The target is a YhcG N-terminal domain-containing protein.

Target sequence: MKSQNVQAAATATRLVGDIRTLIVEARAGLASTLNSALTTLYWSIGRRIHAEVLQGERAGYGEQIVATLARQLEADHGRGFGAKNLRHMLRFGEVFEVEEIVYALSRQLSWTHLRSLIYIDDPLKREFYLEMCRSESWSTRTLQGRLDSMLFERTALSRQPDALLATELATLRDQGVLSVV

Starting minibinder: MTREERELDEAEAAHHAAMARNQEAMKRIERRGGPPTPEDRRELRRLVRRFLEAHERFMEASDRVEEAR

In silico complex, binder last:
Amino acid sequence: MKSQNVQAAATATRLVGDIRTLIVEARAGLASTLNSALTTLYWSIGRRIHAEVLQGERAGYGEQIVATLARQLEADHGRGFGAKNLRHMLRFGEVFEVEEIVYALSRQLSWTHLRSLIYIDDPLKREFYLEMCRSESWSTRTLQGRLDSMLFERTALSRQPDALLATELATLRDQGVLSVV
Amino acid sequence: MTREERELDEAEAAHHAAMARNQEAMKRIERRGGPPTPEDRRELRRLVRRFLEAHERFMEASDRVEEAR
């Protein structure tokens, strides 16, 4: 009785503490940036279009889907749902298959940054610029300038042979990428 | 620096500022505790609209720089 009452009170105190922690974490999630919500929406749309394109087997099907969606969405939801941006959403869904990675990127980078990065075909090159944008807080103009000057290629050549470059970038990614992976 | 590049820098700064204002409002509401008031909801809707406008302008300014290249 007396021992059970003390144990029950201790259990209730831990329970209240655990629930308060859950509430704080949920509120932080609700306070996530509008950029993250918008970027995640664009990703989800891209994934849905990508799934539809994969079920079609004719050339140009993806372009037809994008045009149809733009005609039906842009008038109601604005120029963000025009054909050009829908193509970017499709590419975004093709490049990133894991929602947790998308969320991590969206906390650090604008959609305008991401639009440039998703067209980099080499995954190591793309990860290099993603990490540099995040760690150095590059503007989109700085990002474009670094892409134009071939910073990745110059960094790779100045450091090590190709095999060692891949290892070095992987090491930097592991050290600097805790929020990406 | 071109006109398009200056406009891009301005649009990017405005977009970042709109994000910061939304974050500040959300944190202020959270610190007060309790549910958002009707005034909080009106403020948040206004800030969301301004963020979306800034987002679109930023995208379009980036497109114009790309097209000028």

All structures and binding outcomes here are computed predictions, and none has been measured experimentally.

What happens if we mutate the binder's His15 to Tyr and Met26 to Arg? His15 grazes target Asn35 and Ser110, and Met26 brushes Leu30 and Ala31. The calculation favors the pair, which becomes the reference, our best design so far. Tyr15 hydrogen-bonds to Asn35 and rests against Ser110, while Arg26 stays loosely engaged. The tyrosine's polar reach may help, though neither mutation is isolated.

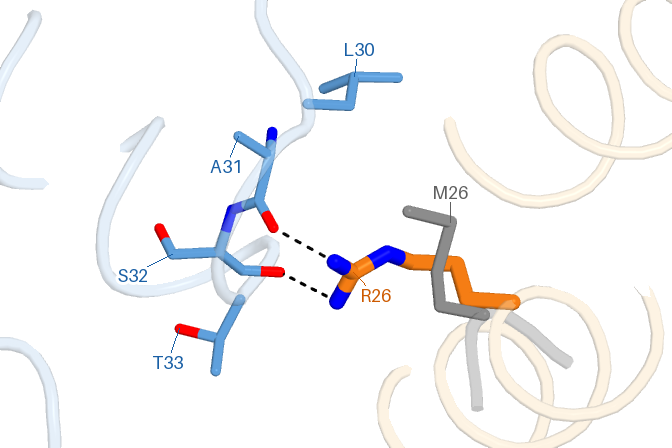
Met26 to Arg, with the old side chain gray, the new one orange, and target Leu30 through Thr33 blue. In every panel, a dashed line is a polar contact in that particular model; the text counts only contacts that most of the models share.

How about Arg26 to Gln with Glu60 to Lys? Arg26 skims the target's Leu30–Ser32 loop, and Glu60 forms a salt bridge with target Arg79. Computed binding goes down. Gln26 only brushes Ser32, and Lys60 puts a positive charge beside Arg79, probably turning attraction into repulsion.

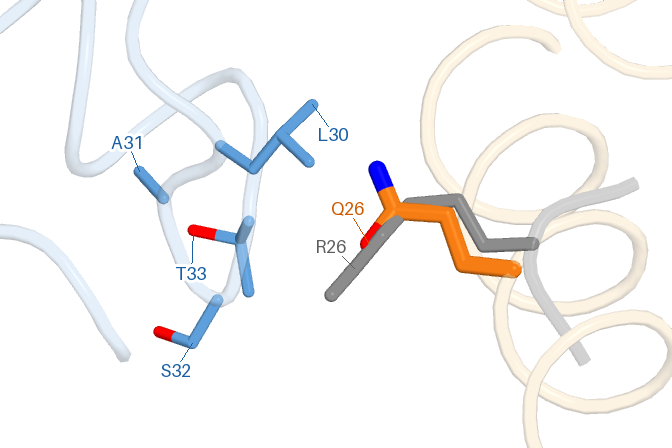
Arg26 to Gln beside target Leu30, Ala31, Ser32 and Thr33.

The binder's Asn22 and Val48 both lean on target Leu34, so what follows from Asn22 to Ile and Val48 to Phe? The predicted effect is negative. Both hydrophobic replacements still meet Leu34, and the contacts leave the decline unexplained.

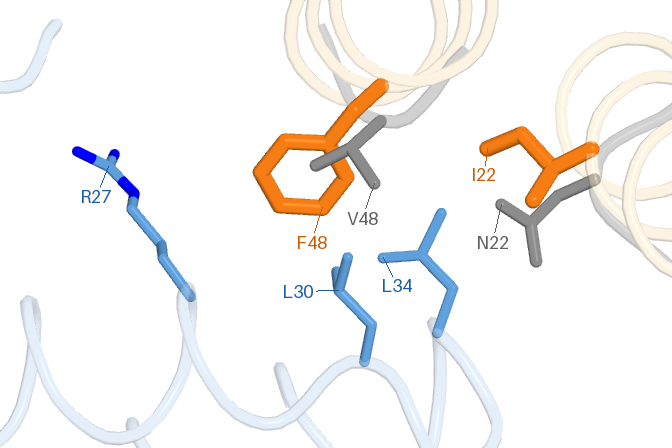
Val48 to Phe and Asn22 to Ile near target Leu30 and Leu34.

What if a round combines Phe51 to Asn, Phe58 to Tyr and Met59 to Trp? On the target, Phe51 touches Leu34 and Leu38, Phe58 touches Thr112 and Thr140, and Met59 meets Asn85, Trp111 and Arg115. The calculation strongly disfavors this variant and cannot place it reliably. Lost hydrophobic contact at 51 or crowding at 59 could be responsible.

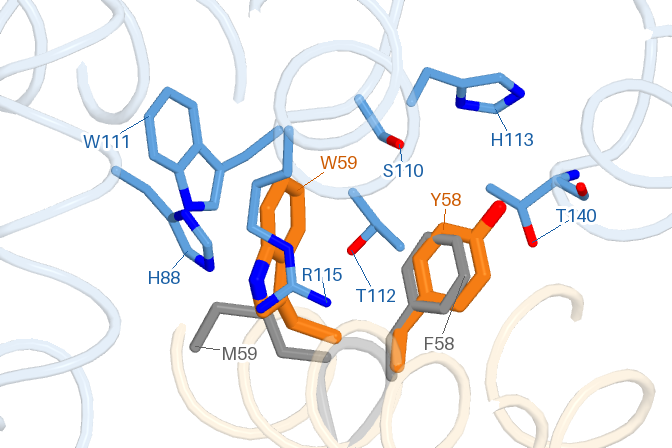
Met59 to Trp and Phe58 to Tyr, overlaid on the reference's pose, near target Trp111, Thr112 and Arg115.

Where do Asp9 to Ser, Glu56 to Met and Glu66 to Gln take us? Asp9 pairs with target Arg141, Glu56 grazes Gly78 through Gly80, and Glu66 brushes Ser116 and Gln144. Computed binding is essentially unchanged, and the reference stays. Ser9 gives up the salt bridge, but Met56 packs against Gly80 and Gln66 hydrogen-bonds to Gln144, so gains and losses may cancel.

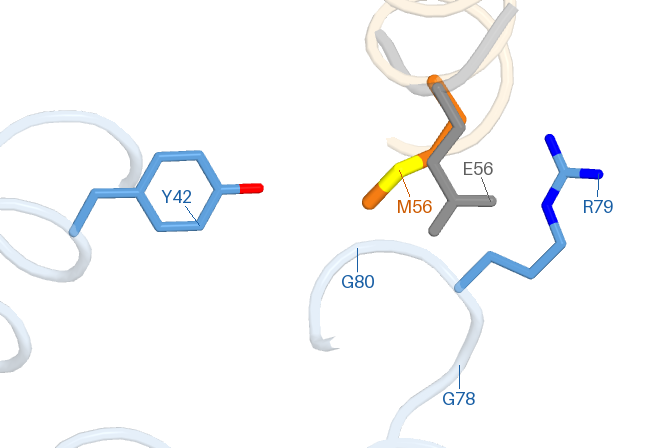
Glu56 to Met beside target Gly78, Arg79 and Gly80.

What would you expect from Glu12 to Gln and His55 to Met? Glu12 touches target Ser139 and hydrogen-bonds to Thr140's backbone and side chain. His55 sits against target Leu38, Tyr42 and Trp111, hydrogen-bonding to the tyrosine. The pair is predicted to impair binding severely, and no dependable pose emerges. Glutamine is a weaker acceptor than glutamate and methionine lacks histidine's polar ring, so either set of hydrogen bonds may suffer.

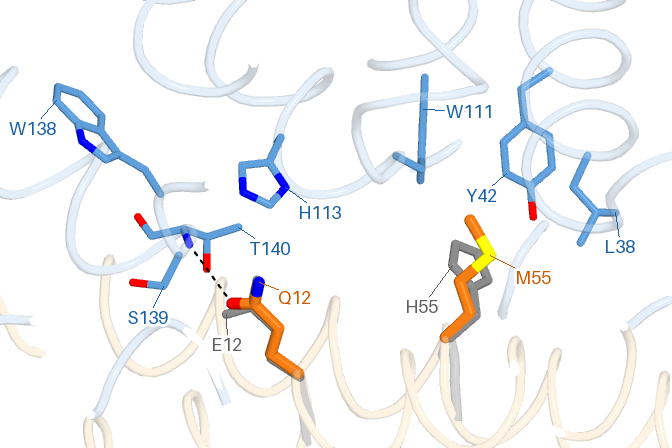
His55 to Met and Glu12 to Gln with target Tyr42, Trp111, Ser139 and Thr140.

How do Glu5 to Ala, Asp9 to Asn and Met59 to Leu fare? Glu5 rests on target Arg141, Asp9 pairs with it, and Met59 meets Asn85, Trp111 and Arg115. Computed binding falls sharply. Ala5 still touches Arg141, Asn9 loses the salt bridge, and Leu59 loses Trp111 and a backbone hydrogen bond to Arg115. Yet the Ser9 variant lost both the bridge and the Trp111 contact without net cost, so leucine's branched shape or the combined losses may be the cause.

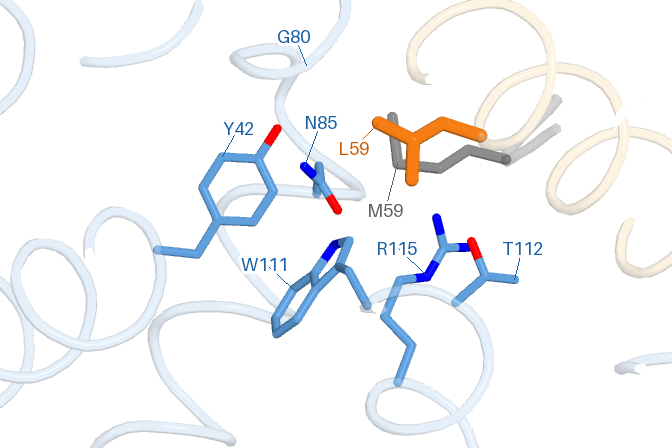
Met59 to Leu among target Asn85, Trp111 and Arg115.

And Glu12 to Met with Tyr15 to Phe? The old residues hydrogen-bond to target Thr140 and Asn35, respectively. The predicted effect is strongly negative, with the binder's placement uncertain. Both mutations remove hydrogen-bonding oxygens, which these polar partners probably need.

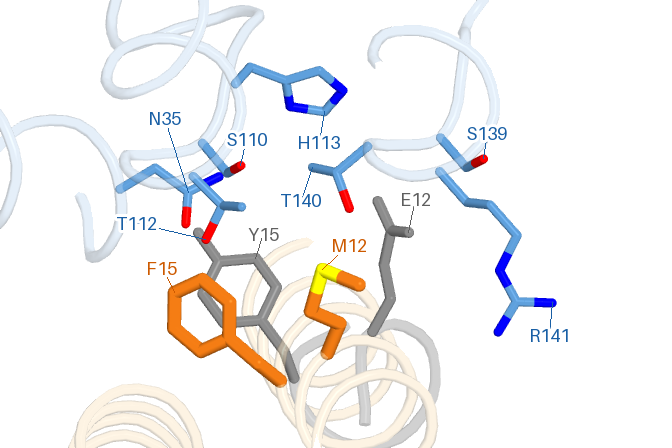
Glu12 to Met and Tyr15 to Phe near target Asn35, Ser110 and Thr140.

What comes of Tyr15 to Lys and Met59 to Phe? Tyr15 engages target Asn35 and Ser110, while Met59 lies among Asn85, Trp111 and Arg115. This round is heavily disfavored by the calculation and yields no trustworthy pose. A rigid ring may fit poorly where flexible methionine sat, though losing the tyrosine could matter too.

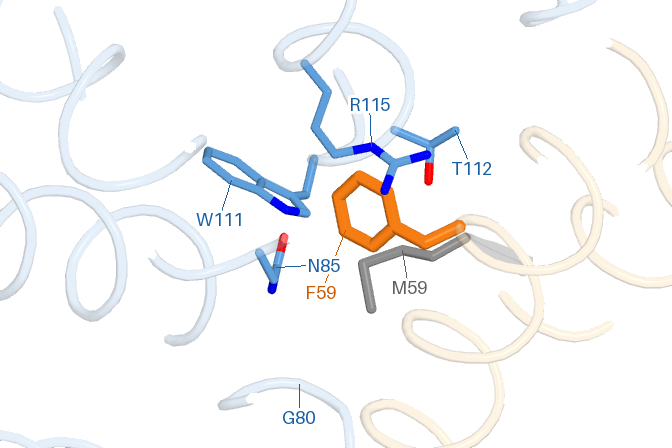
Met59 to Phe, overlaid on the reference's pose, with target Asn85, Trp111 and Arg115.

What about Tyr15 to Trp and Asn22 to His? Tyr15 hydrogen-bonds to target Asn35 and touches Ser110, and Asn22 leans on Leu34. Computed binding goes up, making this the reference. Trp15 covers Asn35 and Ser110 without the hydrogen bond, His22 keeps Leu34, and the binder's Phe58 now reaches Ser110. Broader packing by either new ring may explain the gain.

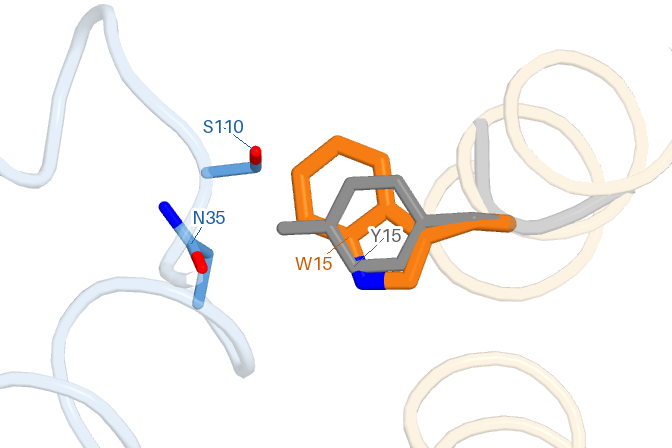
Tyr15 to Trp beside target Asn35 and Ser110.

What if we return His22 to Asn and add Glu56 to Lys? His22 touches target Leu34, and Glu56 now rests on Arg79, hydrogen-bonding to its backbone. The combination is predicted to impair binding. Asn22 still meets Leu34, but Lys56 sits near Arg79, and the binder's Arg26 and Met59 lose packing on target Leu30 and Trp111. Charge repulsion is again a plausible contributor.

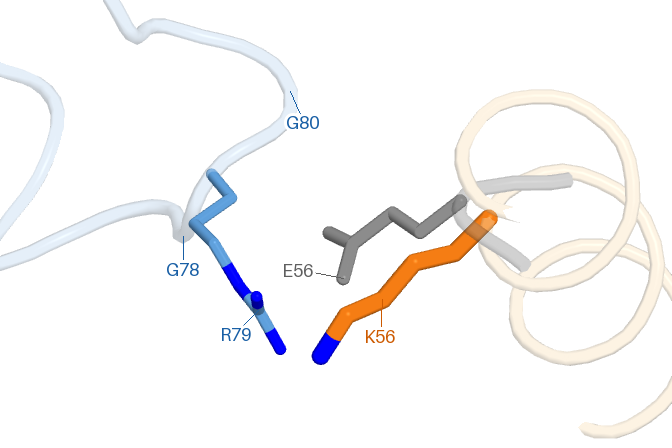
Glu56 to Lys near target Gly78, Arg79 and Gly80.

Which way do Trp15 to Tyr, Met19 to Asp and Phe58 to Lys move things? On the target, Trp15 covers Asn35 and Ser110, Met19 touches Asn35, and Phe58 meets Ser110, Thr112 and Thr140. Together they are predicted to improve binding, and all three enter the reference. Tyr15 regains its hydrogen bond to Asn35, Asp19 hydrogen-bonds to the backbone of Leu34 and Asn35, and Lys58 to Ser110 and Thr112. Aspartate often suits the exposed backbone amides where a helix begins, as one does here, so better polar matching is a likely shared reason.

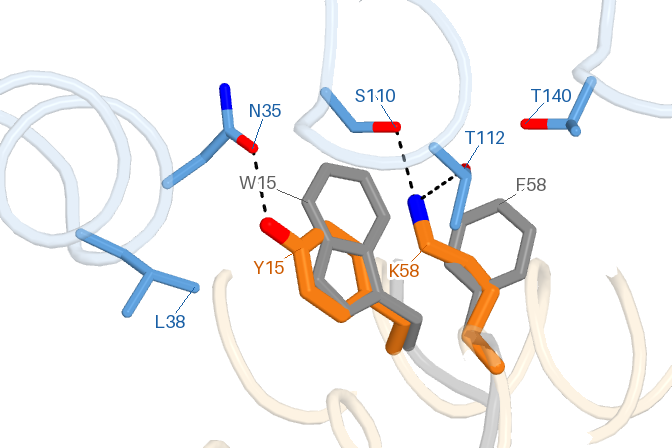
Phe58 to Lys and Trp15 to Tyr with target Asn35, Ser110 and Thr112.

How does the binder take Leu52 to His, Glu56 to Lys and Glu60 to Leu? Leu52 grazes target Leu38, and both glutamates now form salt bridges with target Arg79. Computed binding drops steeply, leaving no reliable pose. Removing both acids while adding a positive charge probably spoils the match with Arg79, though His52 may contribute.

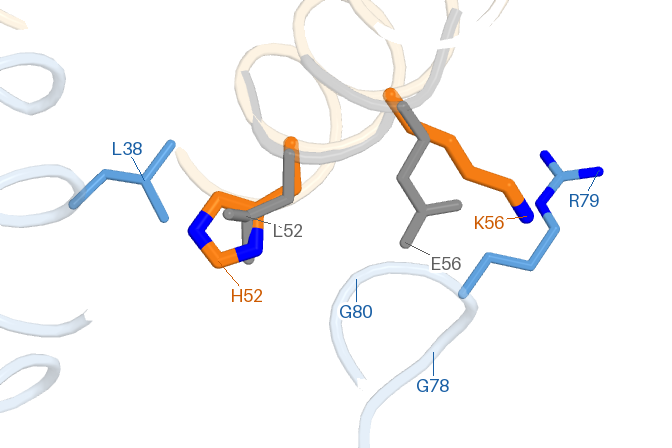
Leu52 to His and Glu56 to Lys, overlaid on the reference's pose, near target Leu38 and Arg79.

What do Arg26 to Lys and Lys58 to Leu bring? Arg26 hydrogen-bonds to the backbone of target Ala31 and Ser32, and Lys58 to Ser110 and Thr112. The predicted effect is about neutral, so the reference holds. Lys26 bonds to the backbone of target Leu30 instead, and Leu58 keeps only the packing on Thr112. This suggests that the hydrogen bonds from 58 are dispensable.

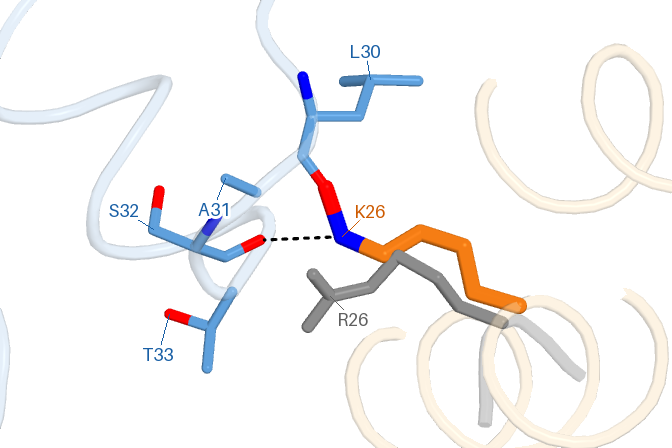
Arg26 to Lys beside target Leu30, Ala31 and Ser32.

What results from Met1 to Tyr, Glu56 to Asn and Arg69 to Phe? Met1 rests on target Arg141, Glu56 pairs with Arg79, and Arg69 meets Gln144 and Asp148. Computed binding hardly moves, and the reference is kept. Tyr1 still touches Arg141, Asn56 loses the salt bridge, and Phe69 merely brushes Asp148. The binder's ends seem tolerant, and its Glu60 may be enough for Arg79.

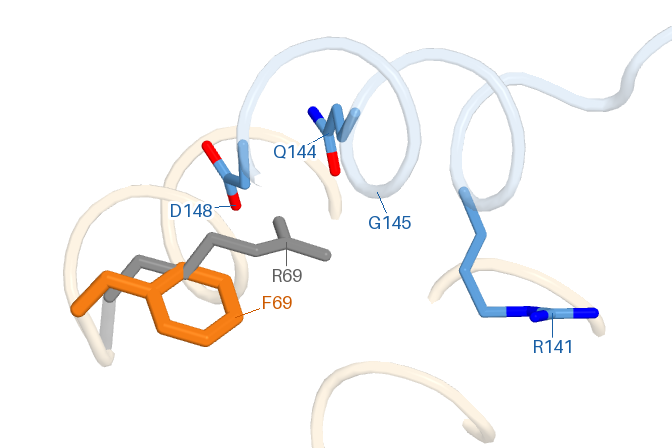
Arg69 to Phe near target Gln144 and Asp148.

The best design overall carries His15 to Tyr, Met19 to Asp, Asn22 to His, Met26 to Arg and Phe58 to Lys. The calculation strongly favors it over the start and models its interface with confidence.

Its sequence: MTREERELDEAEAAYHAADARHQEARKRIERRGGPPTPEDRRELRRLVRRFLEAHERKMEASDRVEEAR

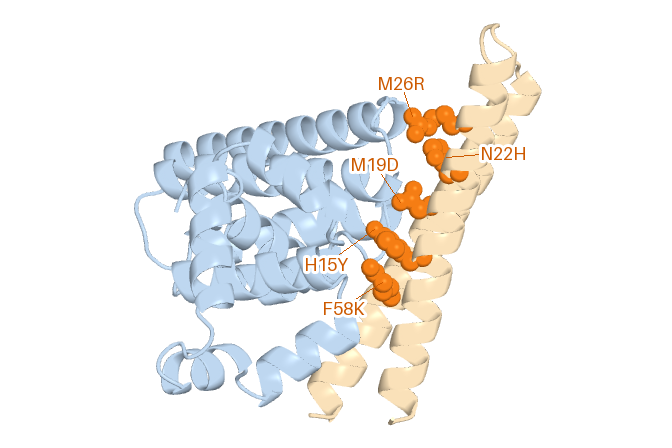
The final complex, with the target pale blue, the binder pale orange, and side chains that differ from the start as orange spheres.

So what does this target want from a binder? On the first helix, the predictions favor hydrogen-bond acceptors, Glu12 for target Thr140 and Asp19 for the backbone of Leu34 and Asn35. They also favor Tyr or Trp at 15, His at 22 and a long basic side chain at 26. On the second helix, they favor keeping hydrophobic Phe51 against target Leu34 and Leu38, His55 bonded to Tyr42, flexible Met59 by Trp111, and negative charge facing Arg79, especially Glu60. Binder positions 1, 58, 66 and 69 appear more permissive.

The predictions disfavor lysine at 56 or 60, leucine or aromatics at 59, replacing Glu12 or His55, and combining Ile22 with Phe48. Because every round changes several residues at once, each single-position preference remains an inference.